Side-chain changes in a minibinder against beta-hydroxyacyl-ACP dehydratase

The target, a bacterial beta-hydroxyacyl-ACP dehydratase: MMKPFMQQISQLSGAADRLTASASVPADSIWYSGHFPGTPLLPGIAILALVKEAISEAELREGKQVVMTGVGRVRFRLPVRPDDRMVIEIAREKKGAGFAYGFSVFLSEELACTGVLAARVVAR

The starting minibinder, 77 residues long: EELGPDSPIPAVFRLVSTLREKLEAGDKEGVIALYTKHGEKDPGPVLGQIAMWVYAAINNKEIALSRADFVVKLLRN

Modelled complex:
Amino acid sequence: MMKPFMQQISQLSGAADRLTASASVPADSIWYSGHFPGTPLLPGIAILALVKEAISEAELREGKQVVMTGVGRVRFRLPVRPDDRMVIEIAREKKGAGFAYGFSVFLSEELACTGVLAARVVAR
Amino acid sequence: EELGPDSPIPAVFRLVSTLREKLEAGDKEGVIALYTKHGEKDPGPVLGQIAMWVYAAINNKEIALSRADFVVKLLRN
Repeated sequence: MMKPFMQQISQLSGAADRLTASASVPADSIWYSGHFPGTPLLPGIAILALVKEAISEAELREGKQVVMTGVGRVRFRLPVRPDDRMVIEIAREKKGAGFAYGFSVFLSEELACTGVLAARVVAR
Repeated sequence: EELGPDSPIPAVFRLVSTLREKLEAGDKEGVIALYTKHGEKDPGPVLGQIAMWVYAAINNKEIALSRADFVVKLLRN
């Protein structure tokens, strides 16, 4: 389960302080099981996992590891359906001894999810 | 930037711990109550999304437990 997250991200561009990712989750994914019968919807936790993976990969490319320290106000505004293409935009800002990663998830340019992930970033 | 000293991470861990306790005990009504409180009434925040996703597997205890465990692994620091 944990391994497939990068396989869901089809494109990751930019640097760790400002990046864009594209992602989709195919209809046969176990993410949808029971969620919900007749109306498969991607759980919001899957969106958070994708955002975290995008941040982690971008920081890893710069020789850093991410250790999460907080989740800000996350709002899920639009449902995400199987095979929907998500465009994820992330901007990093320094906050105290760590960082806050503001993220927005778009479906066809409409805002589906927003939030903030806080993390400490350490050299590898 | 709405992150402050009251990060929702501890609340997430408390919710997951409670969900695990109810699931281990076979207390479906306890899980439904948490889904009603967090998921049904206000599904937008992260607590609501967790409650909804675990509830969606209420009839398969092993899947529901694995979902609770995944949330902890995702957010652990």

The site had a helical side, including target Trp31, Ile45 and Leu48, with His35 and Phe36 in an adjoining loop. Its other side was a strand running through Met68 to Gly72 and into the loop from Arg73 to Phe76. The binder laid its third and fourth helices mainly against the helical side and its amino-terminal segment along the strand. Every structure and every effect on binding described here came from computation, not experiment. Each round began from the best design so far, and only improvements were carried forward.

Round 1 combined Ile9Met, Trp53His and Ala56Ile. Binder Ile9 had rested on target Gly70, Trp53 on target Trp31, His35, Pro43 and Ile45, and Ala56 on target Gly34 and His35. Within the binder, these changes greatly decreased predicted affinity. The variant could not be placed reliably on the target. Crowding at position 56 or lost nonpolar surface at 53 may have contributed, but the mutations were not separated.

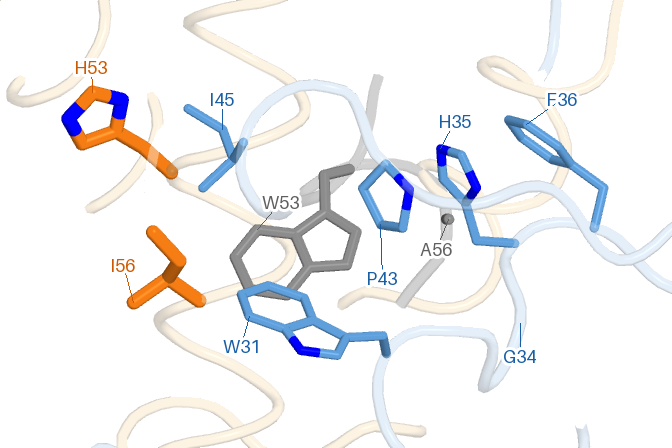
Trp53His and Ala56Ile laid onto the earlier pose, with old side chains gray, new ones orange, and target residues including Trp31, His35 and Ile45 blue. Dashes in these pictures mark polar contacts in a single prediction; some don't hold up in repeat predictions, and the text doesn't count them.

Round 2 paired Asp42Tyr with Leu75Asp. Binder Asp42, in a loop, had no lasting partner, while Leu75, in helix 4, lay against target Met68. The model said the pair weakened the interface severely. No dependable complex emerged. One plausible cost was putting a carboxylate, which prefers water, against a nonpolar patch.

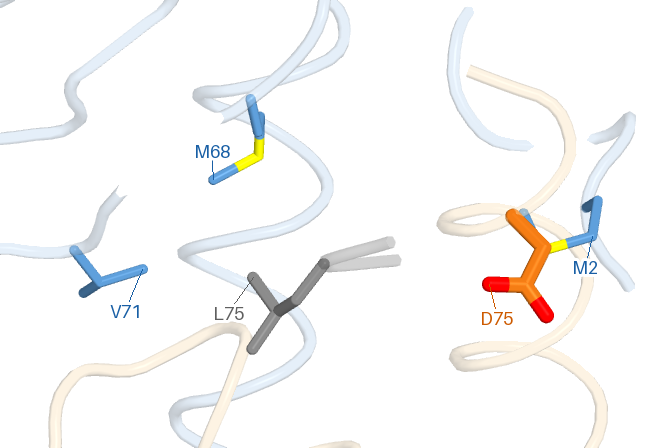
Leu75Asp laid onto the earlier pose beside target Met2, Met68 and Val71.

Round 3 tried Pro8Glu alone, in helix 1, where the proline had touched target Val71. The variant was predicted to be much the weaker binder. Its placement was uncertain, so no contacts could explain the loss in this sequence background.

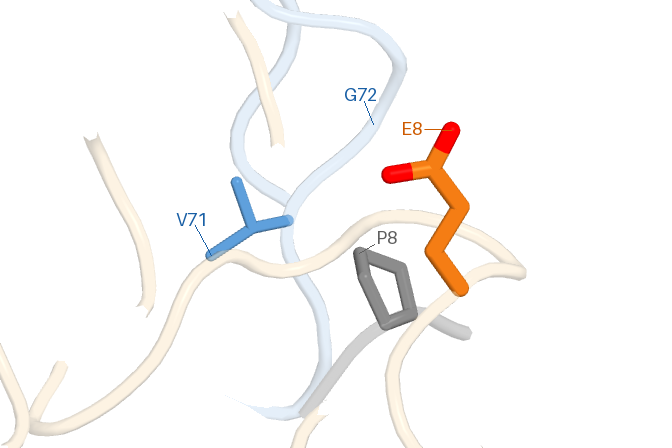
Pro8Glu laid onto the earlier pose beside target Val71 and Gly72.

Round 4 introduced Glu2Tyr, Pro45Glu and Met52Trp. In the binder's loops, Glu2 had no regular partner and Pro45 grazed target Val74 and Arg75; in helix 3, Met52 leaned on target Phe36. The changes sharply decreased computed affinity. No clear binding arrangement remained. Tryptophan may have been too bulky at 52, though either loop mutation could also have been responsible.

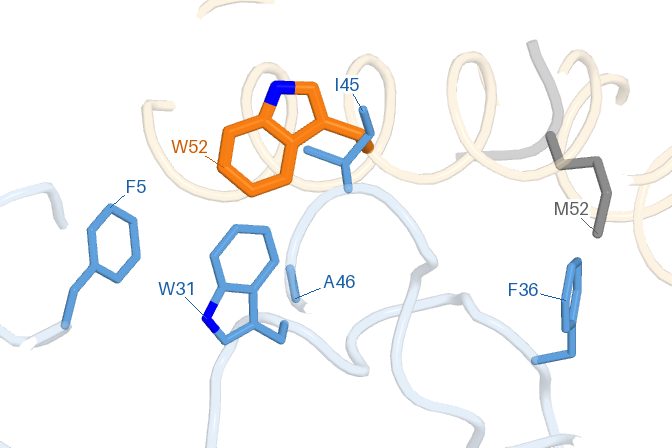
Met52Trp laid onto the earlier pose near target Trp31, Phe36 and Ile45.

Round 5 made Glu1Asp, Ser7Asn and Val46Leu. Binder Glu1 had no persistent contact, Ser7 brushed target Thr69 to Val71, and Val46, in helix 3, met target Leu48. The model said the set strengthened the interface, and it became the best design so far. Binder Asp1 stayed free, Asn7 hydrogen-bonded to the backbone of target Thr69, and Leu46 reached target Val71 and Phe76 as well as Leu48. Binder Leu75 also moved from target Met68 to Val71. The new bond and leucine's longer nonpolar reach were both plausible sources of the gain.

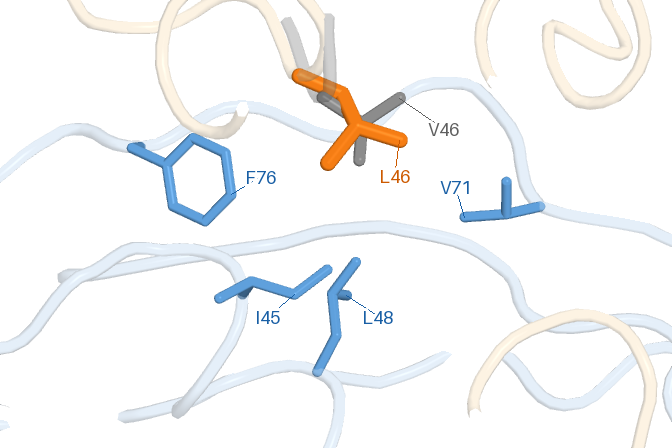
Val46Leu among target Ile45, Leu48, Val71 and Phe76.

Round 6 combined Glu2Asp, Trp53Tyr and Leu75Phe. Binder Glu2 now hydrogen-bonded to target Thr69 and touched Lys95. Binder Trp53 had added a bond to the backbone of target Trp31, and Leu75 sat on target Val71. Built from the round 5 design, the variant was predicted to bind far more weakly. It had no trustworthy pose. The smaller side chains at 2 and 53 might have fallen short of their hydrogen-bond partners.

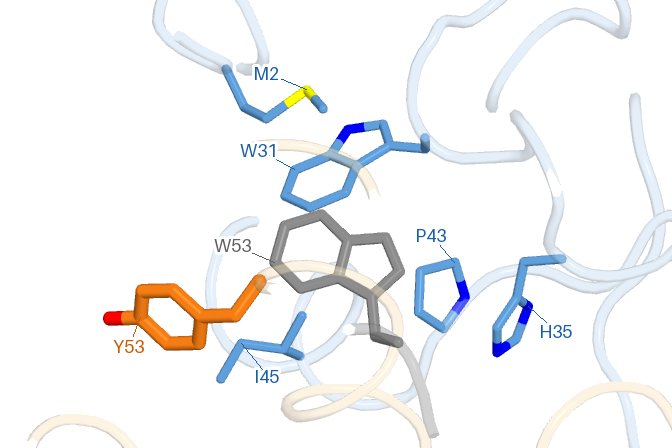
Trp53Tyr laid onto the earlier pose near target Trp31, His35, Pro43 and Ile45.

Round 7 tried Ile9Val, Leu46Phe and Gln49Phe. Binder Ile9 had touched target Gly70 and Val71, and Leu46 target Leu48, Val71 and Phe76. Binder Gln49, in helix 3, had bonded to the backbone of target Gly44 and rested against Phe76. The changes greatly decreased predicted affinity. The new contacts could not be established, but aromatic rings placed one helical turn apart may have overfilled the space.

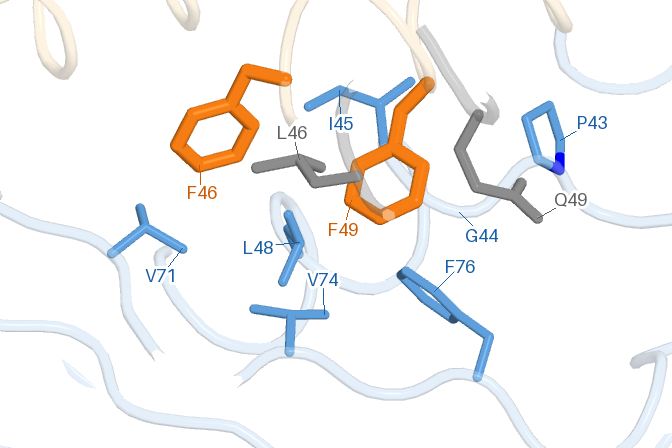
Gln49Phe and Leu46Phe near target Gly44, Leu48, Val71 and Phe76.

Round 8 paired Pro8Glu with Leu75Phe, replacing residues that both touched target Val71. The model said the pair strengthened the interface greatly, and both were carried forward. Binder Glu8 lay against target Val71 and Gly72 and formed a backbone-to-backbone hydrogen bond with that valine, while Phe75 spanned target Ile45 and Val71. Proline lacks a backbone NH, so replacing it may have allowed pairing with the strand. Yet Pro8Glu alone had fared badly in round 3, as had the set containing Leu75Phe in round 6. The benefit apparently depended on context, whether their pairing or the mutations kept from round 5.

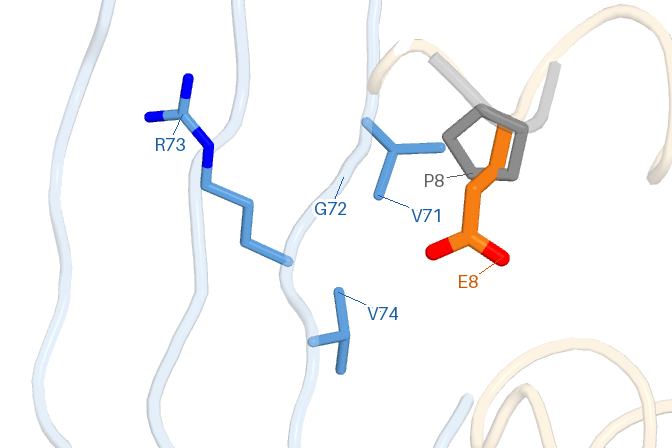
Pro8Glu alongside target Val71, Gly72, Arg73 and Val74.

Round 9 made Asn7Ile and Leu46Met. Binder Asn7 had bonded to the backbone of target Thr69 and Val71, and Leu46 had contacted target Leu48, Val71 and Val74. Built from the round 8 design, the variant was computed to be much the weaker binder. The binder shifted: Ile7 only skimmed the target, Met46 kept target Leu48 and Val71, and Glu2 lost its hold on target Thr69, Lys95 and Gly98. Isoleucine's side chain cannot hydrogen-bond, which probably loosened this segment, although methionine may have shared the cost.

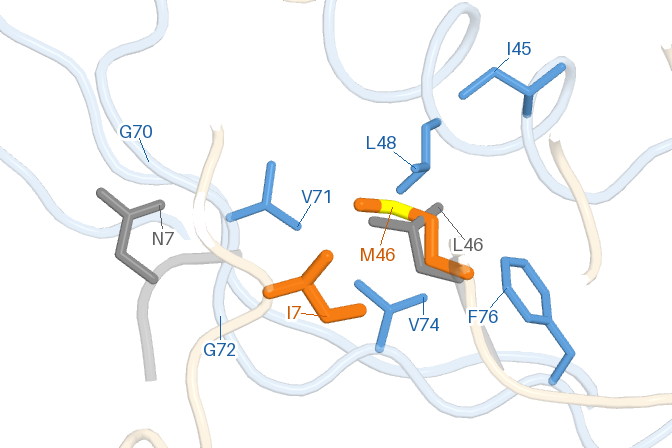
Leu46Met and Asn7Ile near target Leu48, Val71, Gly72 and Val74.

Round 10 combined Leu3Tyr, Gln49Phe and Met52Trp. Binder Leu3, in the opening loop, had covered target Gly70, Val71, Val116 and Ala118; Gln49 had engaged target Gly44 and Phe76, and Met52 target Phe36. The changes steeply decreased expected affinity. No pose was convincing. All three added bulk, which suggested crowding without showing where.

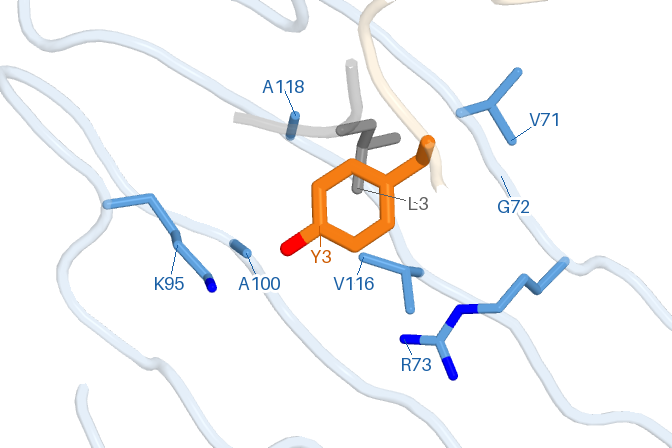
Leu3Tyr near target Val71, Gly72, Val116 and Ala118.

Round 11 tested Asn77Phe alone. The binder's terminal asparagine had touched target Val67 and Met68 and bonded to the latter's backbone. The model said the mutation weakened the interface severely. The binder's position became uncertain. A large ring may have fitted poorly there, and it could not supply the amide's hydrogen bond.

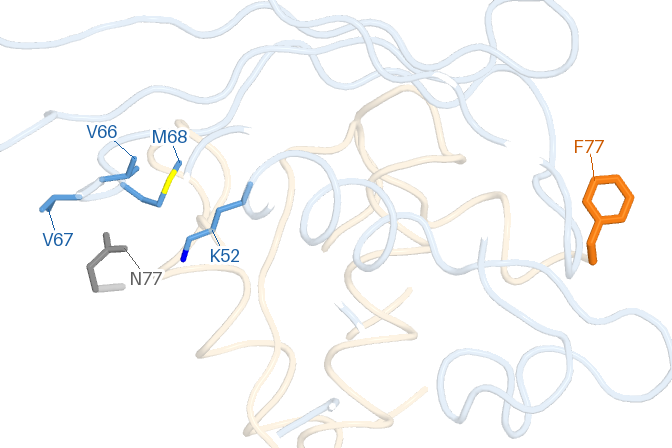
Asn77Phe laid onto the earlier pose near target Lys52, Val67 and Met68.

Round 12 tested Gln49Arg, where glutamine had bonded to the backbone of target Gly44 and touched Phe76. The variant was predicted to be neither appreciably stronger nor weaker, and was not kept. Binder Arg49 lost the bond but still lay on target Phe76, suggesting that a long, flexible side chain could serve without it.

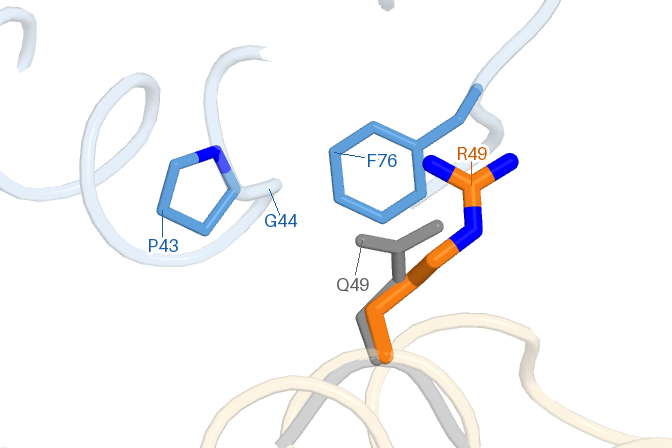
Gln49Arg beside target Pro43, Gly44 and Phe76.

Round 13 paired Leu3Gly with Asn77Gln. Binder Leu3 had covered the patch around target Val71 and Val116, and Asn77 had met target Val67 and Met68. The changes greatly decreased modelled affinity. No reliable complex was found. Glycine removes the side chain and loosens the backbone, a likely penalty, though the glutamine's part was unknown.

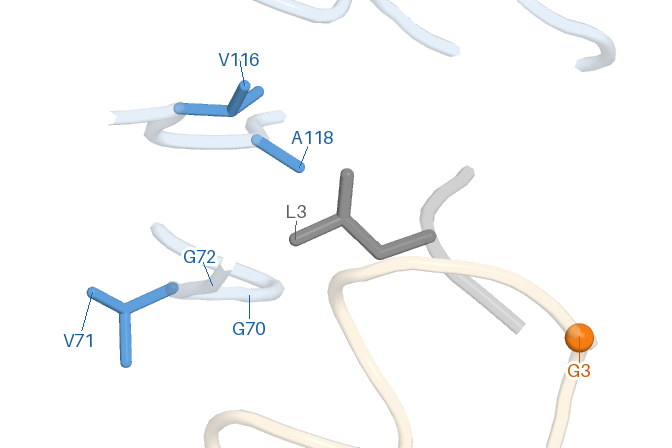
Leu3Gly laid onto the earlier pose near target Gly70, Val71, Val116 and Ala118.

Round 14 made Asn7Leu and Phe75Thr. Binder Asn7 had bonded to the target strand's backbone, and Phe75 had rested on target Ile45 and Val71. The model said the pair weakened the interface greatly. Binder Leu7 found no lasting contact, Thr75 only grazed target Met68 and Thr69, and Glu2 again lost its hydrogen bonds. The resemblance to round 9 suggested that Asn7 helped position the opening loop, though lost packing at 75 may also have mattered.

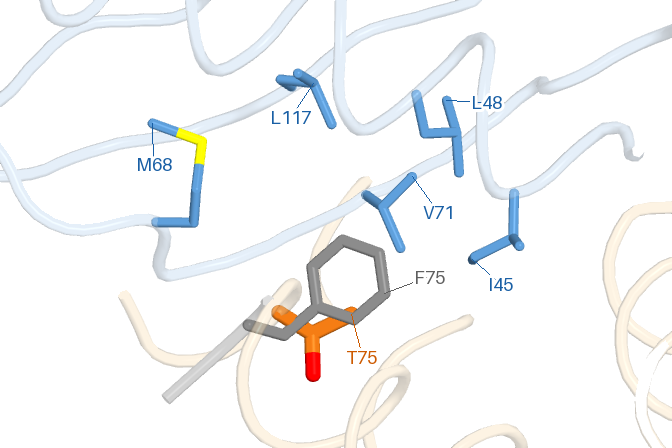
Phe75Thr near target Ile45, Leu48, Met68 and Val71.

Round 15 tested Pro45Ser, where the proline had lightly touched target Arg75 and Phe76. The variant was predicted to be the stronger binder and became the best design so far. Ser45 itself made only glancing contact. Elsewhere, binder Glu8 gained a bond to the backbone of target Val74 and binder Phe70 reached target Ile45, while binder Met52 left target Phe36 and binder Phe75 left target Ile45. The benefit was probably indirect, with a less constrained loop letting the binder settle differently.

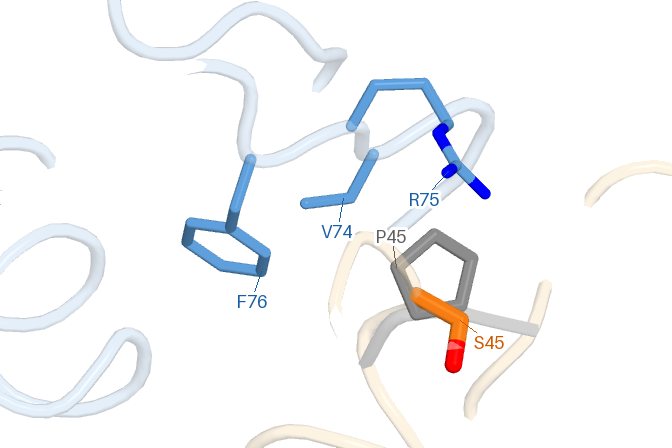
Pro45Ser beside target Val74, Arg75 and Phe76.

Round 16 paired Glu2Met with Phe75Val. Binder Glu2 had bonded to target Thr69 and touched Lys95 and Gly98, while Phe75 lay on target Val71. The changes left predicted affinity about level with the round 15 design and were not kept. Binder Met2 lay against target Lys95, Gly98, Phe99 and Ala118, and Val75 against target Met68. Broader packing may have offset the lost bond, or the mutations may have had opposing effects.

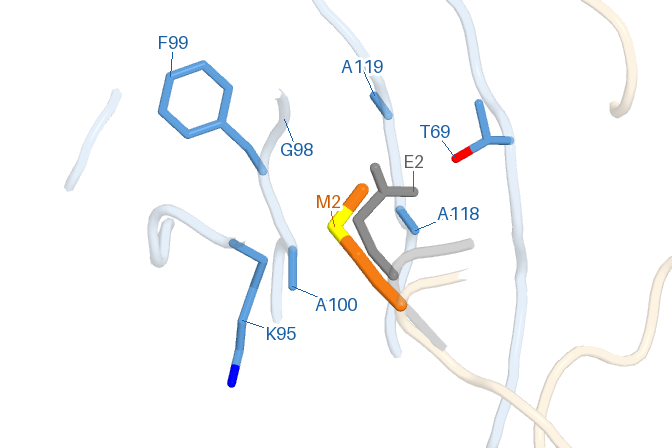
Glu2Met near target Thr69, Lys95, Gly98, Phe99 and Ala118.

Round 17 combined Asn7Leu, Trp53Lys and Phe75Ile. Binder Asn7 had bonded to target Thr69 and Val71, Trp53 had occupied the patch around target Trp31, and Phe75 had touched target Val71. The model said the set weakened the interface severely. The variant lacked a credible pose. Losing the amide at 7 and bringing a charge into a largely nonpolar patch were both possible causes.

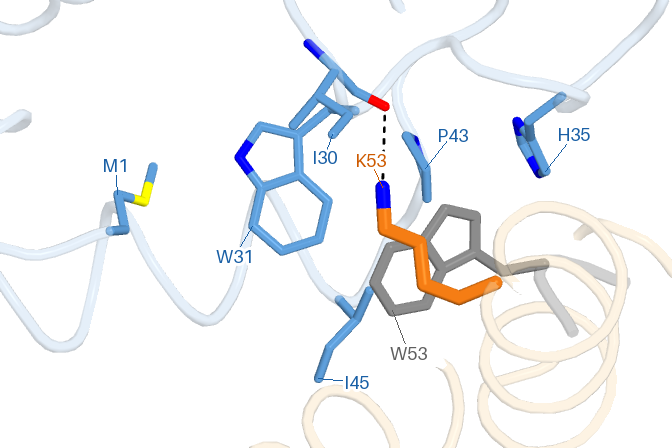
Trp53Lys near target Trp31, His35, Pro43 and Ile45.

Round 18 made Leu3Phe and Asn77Val. Binder Leu3 had covered target Gly70, Val71, Val116 and Ala118, while Asn77 by now only brushed target Lys52 and Val66 to Met68. The variant was expected to bind about equally well and was not kept. Binder Phe3 retained leucine's partners and added target Gly72, and Val77 grazed target Met68. The strand surface apparently accepted either hydrophobic residue at 3.

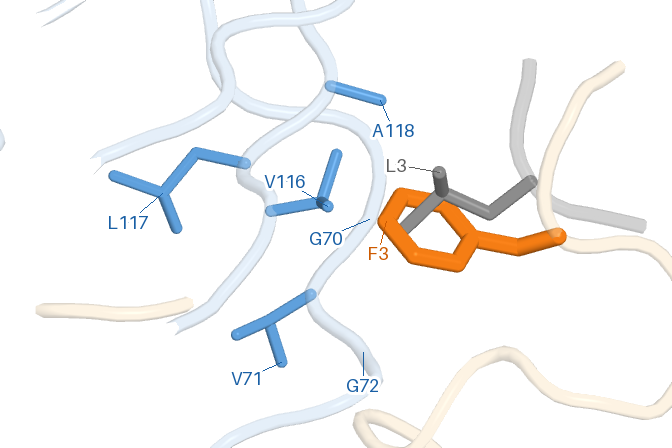
Leu3Phe near target Gly70, Val71, Gly72, Val116 and Ala118.

Round 19 tested Trp53Val, where tryptophan had contacted target Trp31, His35, Pro43 and Ile45. The change did not appreciably alter predicted affinity and was not kept. Binder Val53 retained all those partners but Ile45. Binder Ile63 reached target Ile30 and binder Arg67 bonded to the backbone of target Ile30 and Trp31, while binder Glu8 and Leu46 lost contacts with the target's Arg73 to Phe76 loop. These shifts may have balanced out. The large ring was evidently dispensable here, so its absence alone could not be assumed to explain earlier losses.

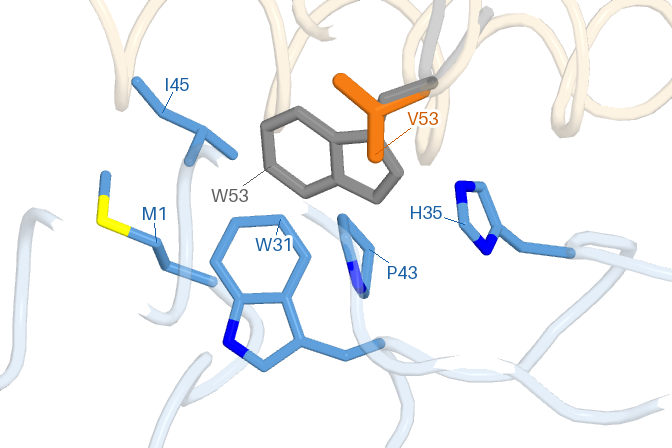
Trp53Val near target Trp31, His35, Pro43 and Ile45.

The best design overall came from round 15. It carried Glu1Asp, Ser7Asn, Pro8Glu, Pro45Ser, Val46Leu and Leu75Phe, and was predicted to bind far better than the start, with a confidently modelled interface.

Its sequence: DELGPDNEIPAVFRLVSTLREKLEAGDKEGVIALYTKHGEKDPGSLLGQIAMWVYAAINNKEIALSRADFVVKLFRN

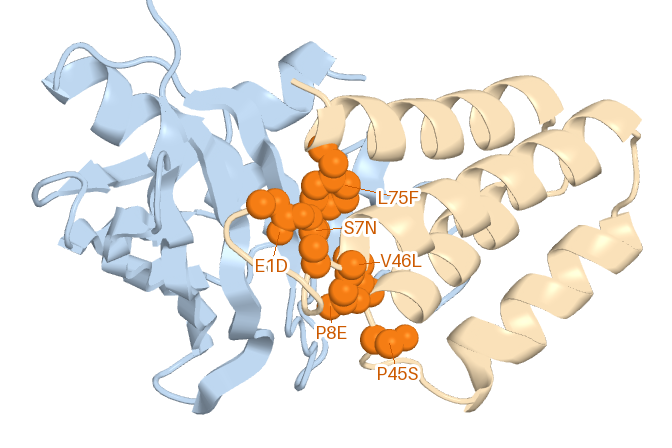
The whole final complex, with the target pale blue, the binder pale orange and side chains that differ from the start as orange spheres.

The predictions favored a binder that hydrogen-bonded to the target's backbone from Thr69 to Phe76 and covered the nonpolar surface beside it. On the binder, that meant asparagine at 7, glutamate at 8 in the company of the other retained mutations, and serine over proline at 45. It also meant hydrophobic side chains: leucine or phenylalanine at 3, leucine at 46, and phenylalanine at 75, where valine was tolerated alongside Met2. Binder Ile50, Phe70, Val71 and Leu74 gathered around target Ile45, and binder Asp6 and Asp42 formed salt bridges with target Arg73 and Arg75, respectively, though none was tested alone. There was latitude for glutamine or arginine at 49 and tryptophan or valine at 53.

The predictions disfavored phenylalanine at binder position 77. They also went against variants with a hydrophobic residue at 7, glycine at 3, polar residues at 75, a charge at 53, or added aromatic bulk at 46, 49 and 52, although these warnings all came from mutations made in combination.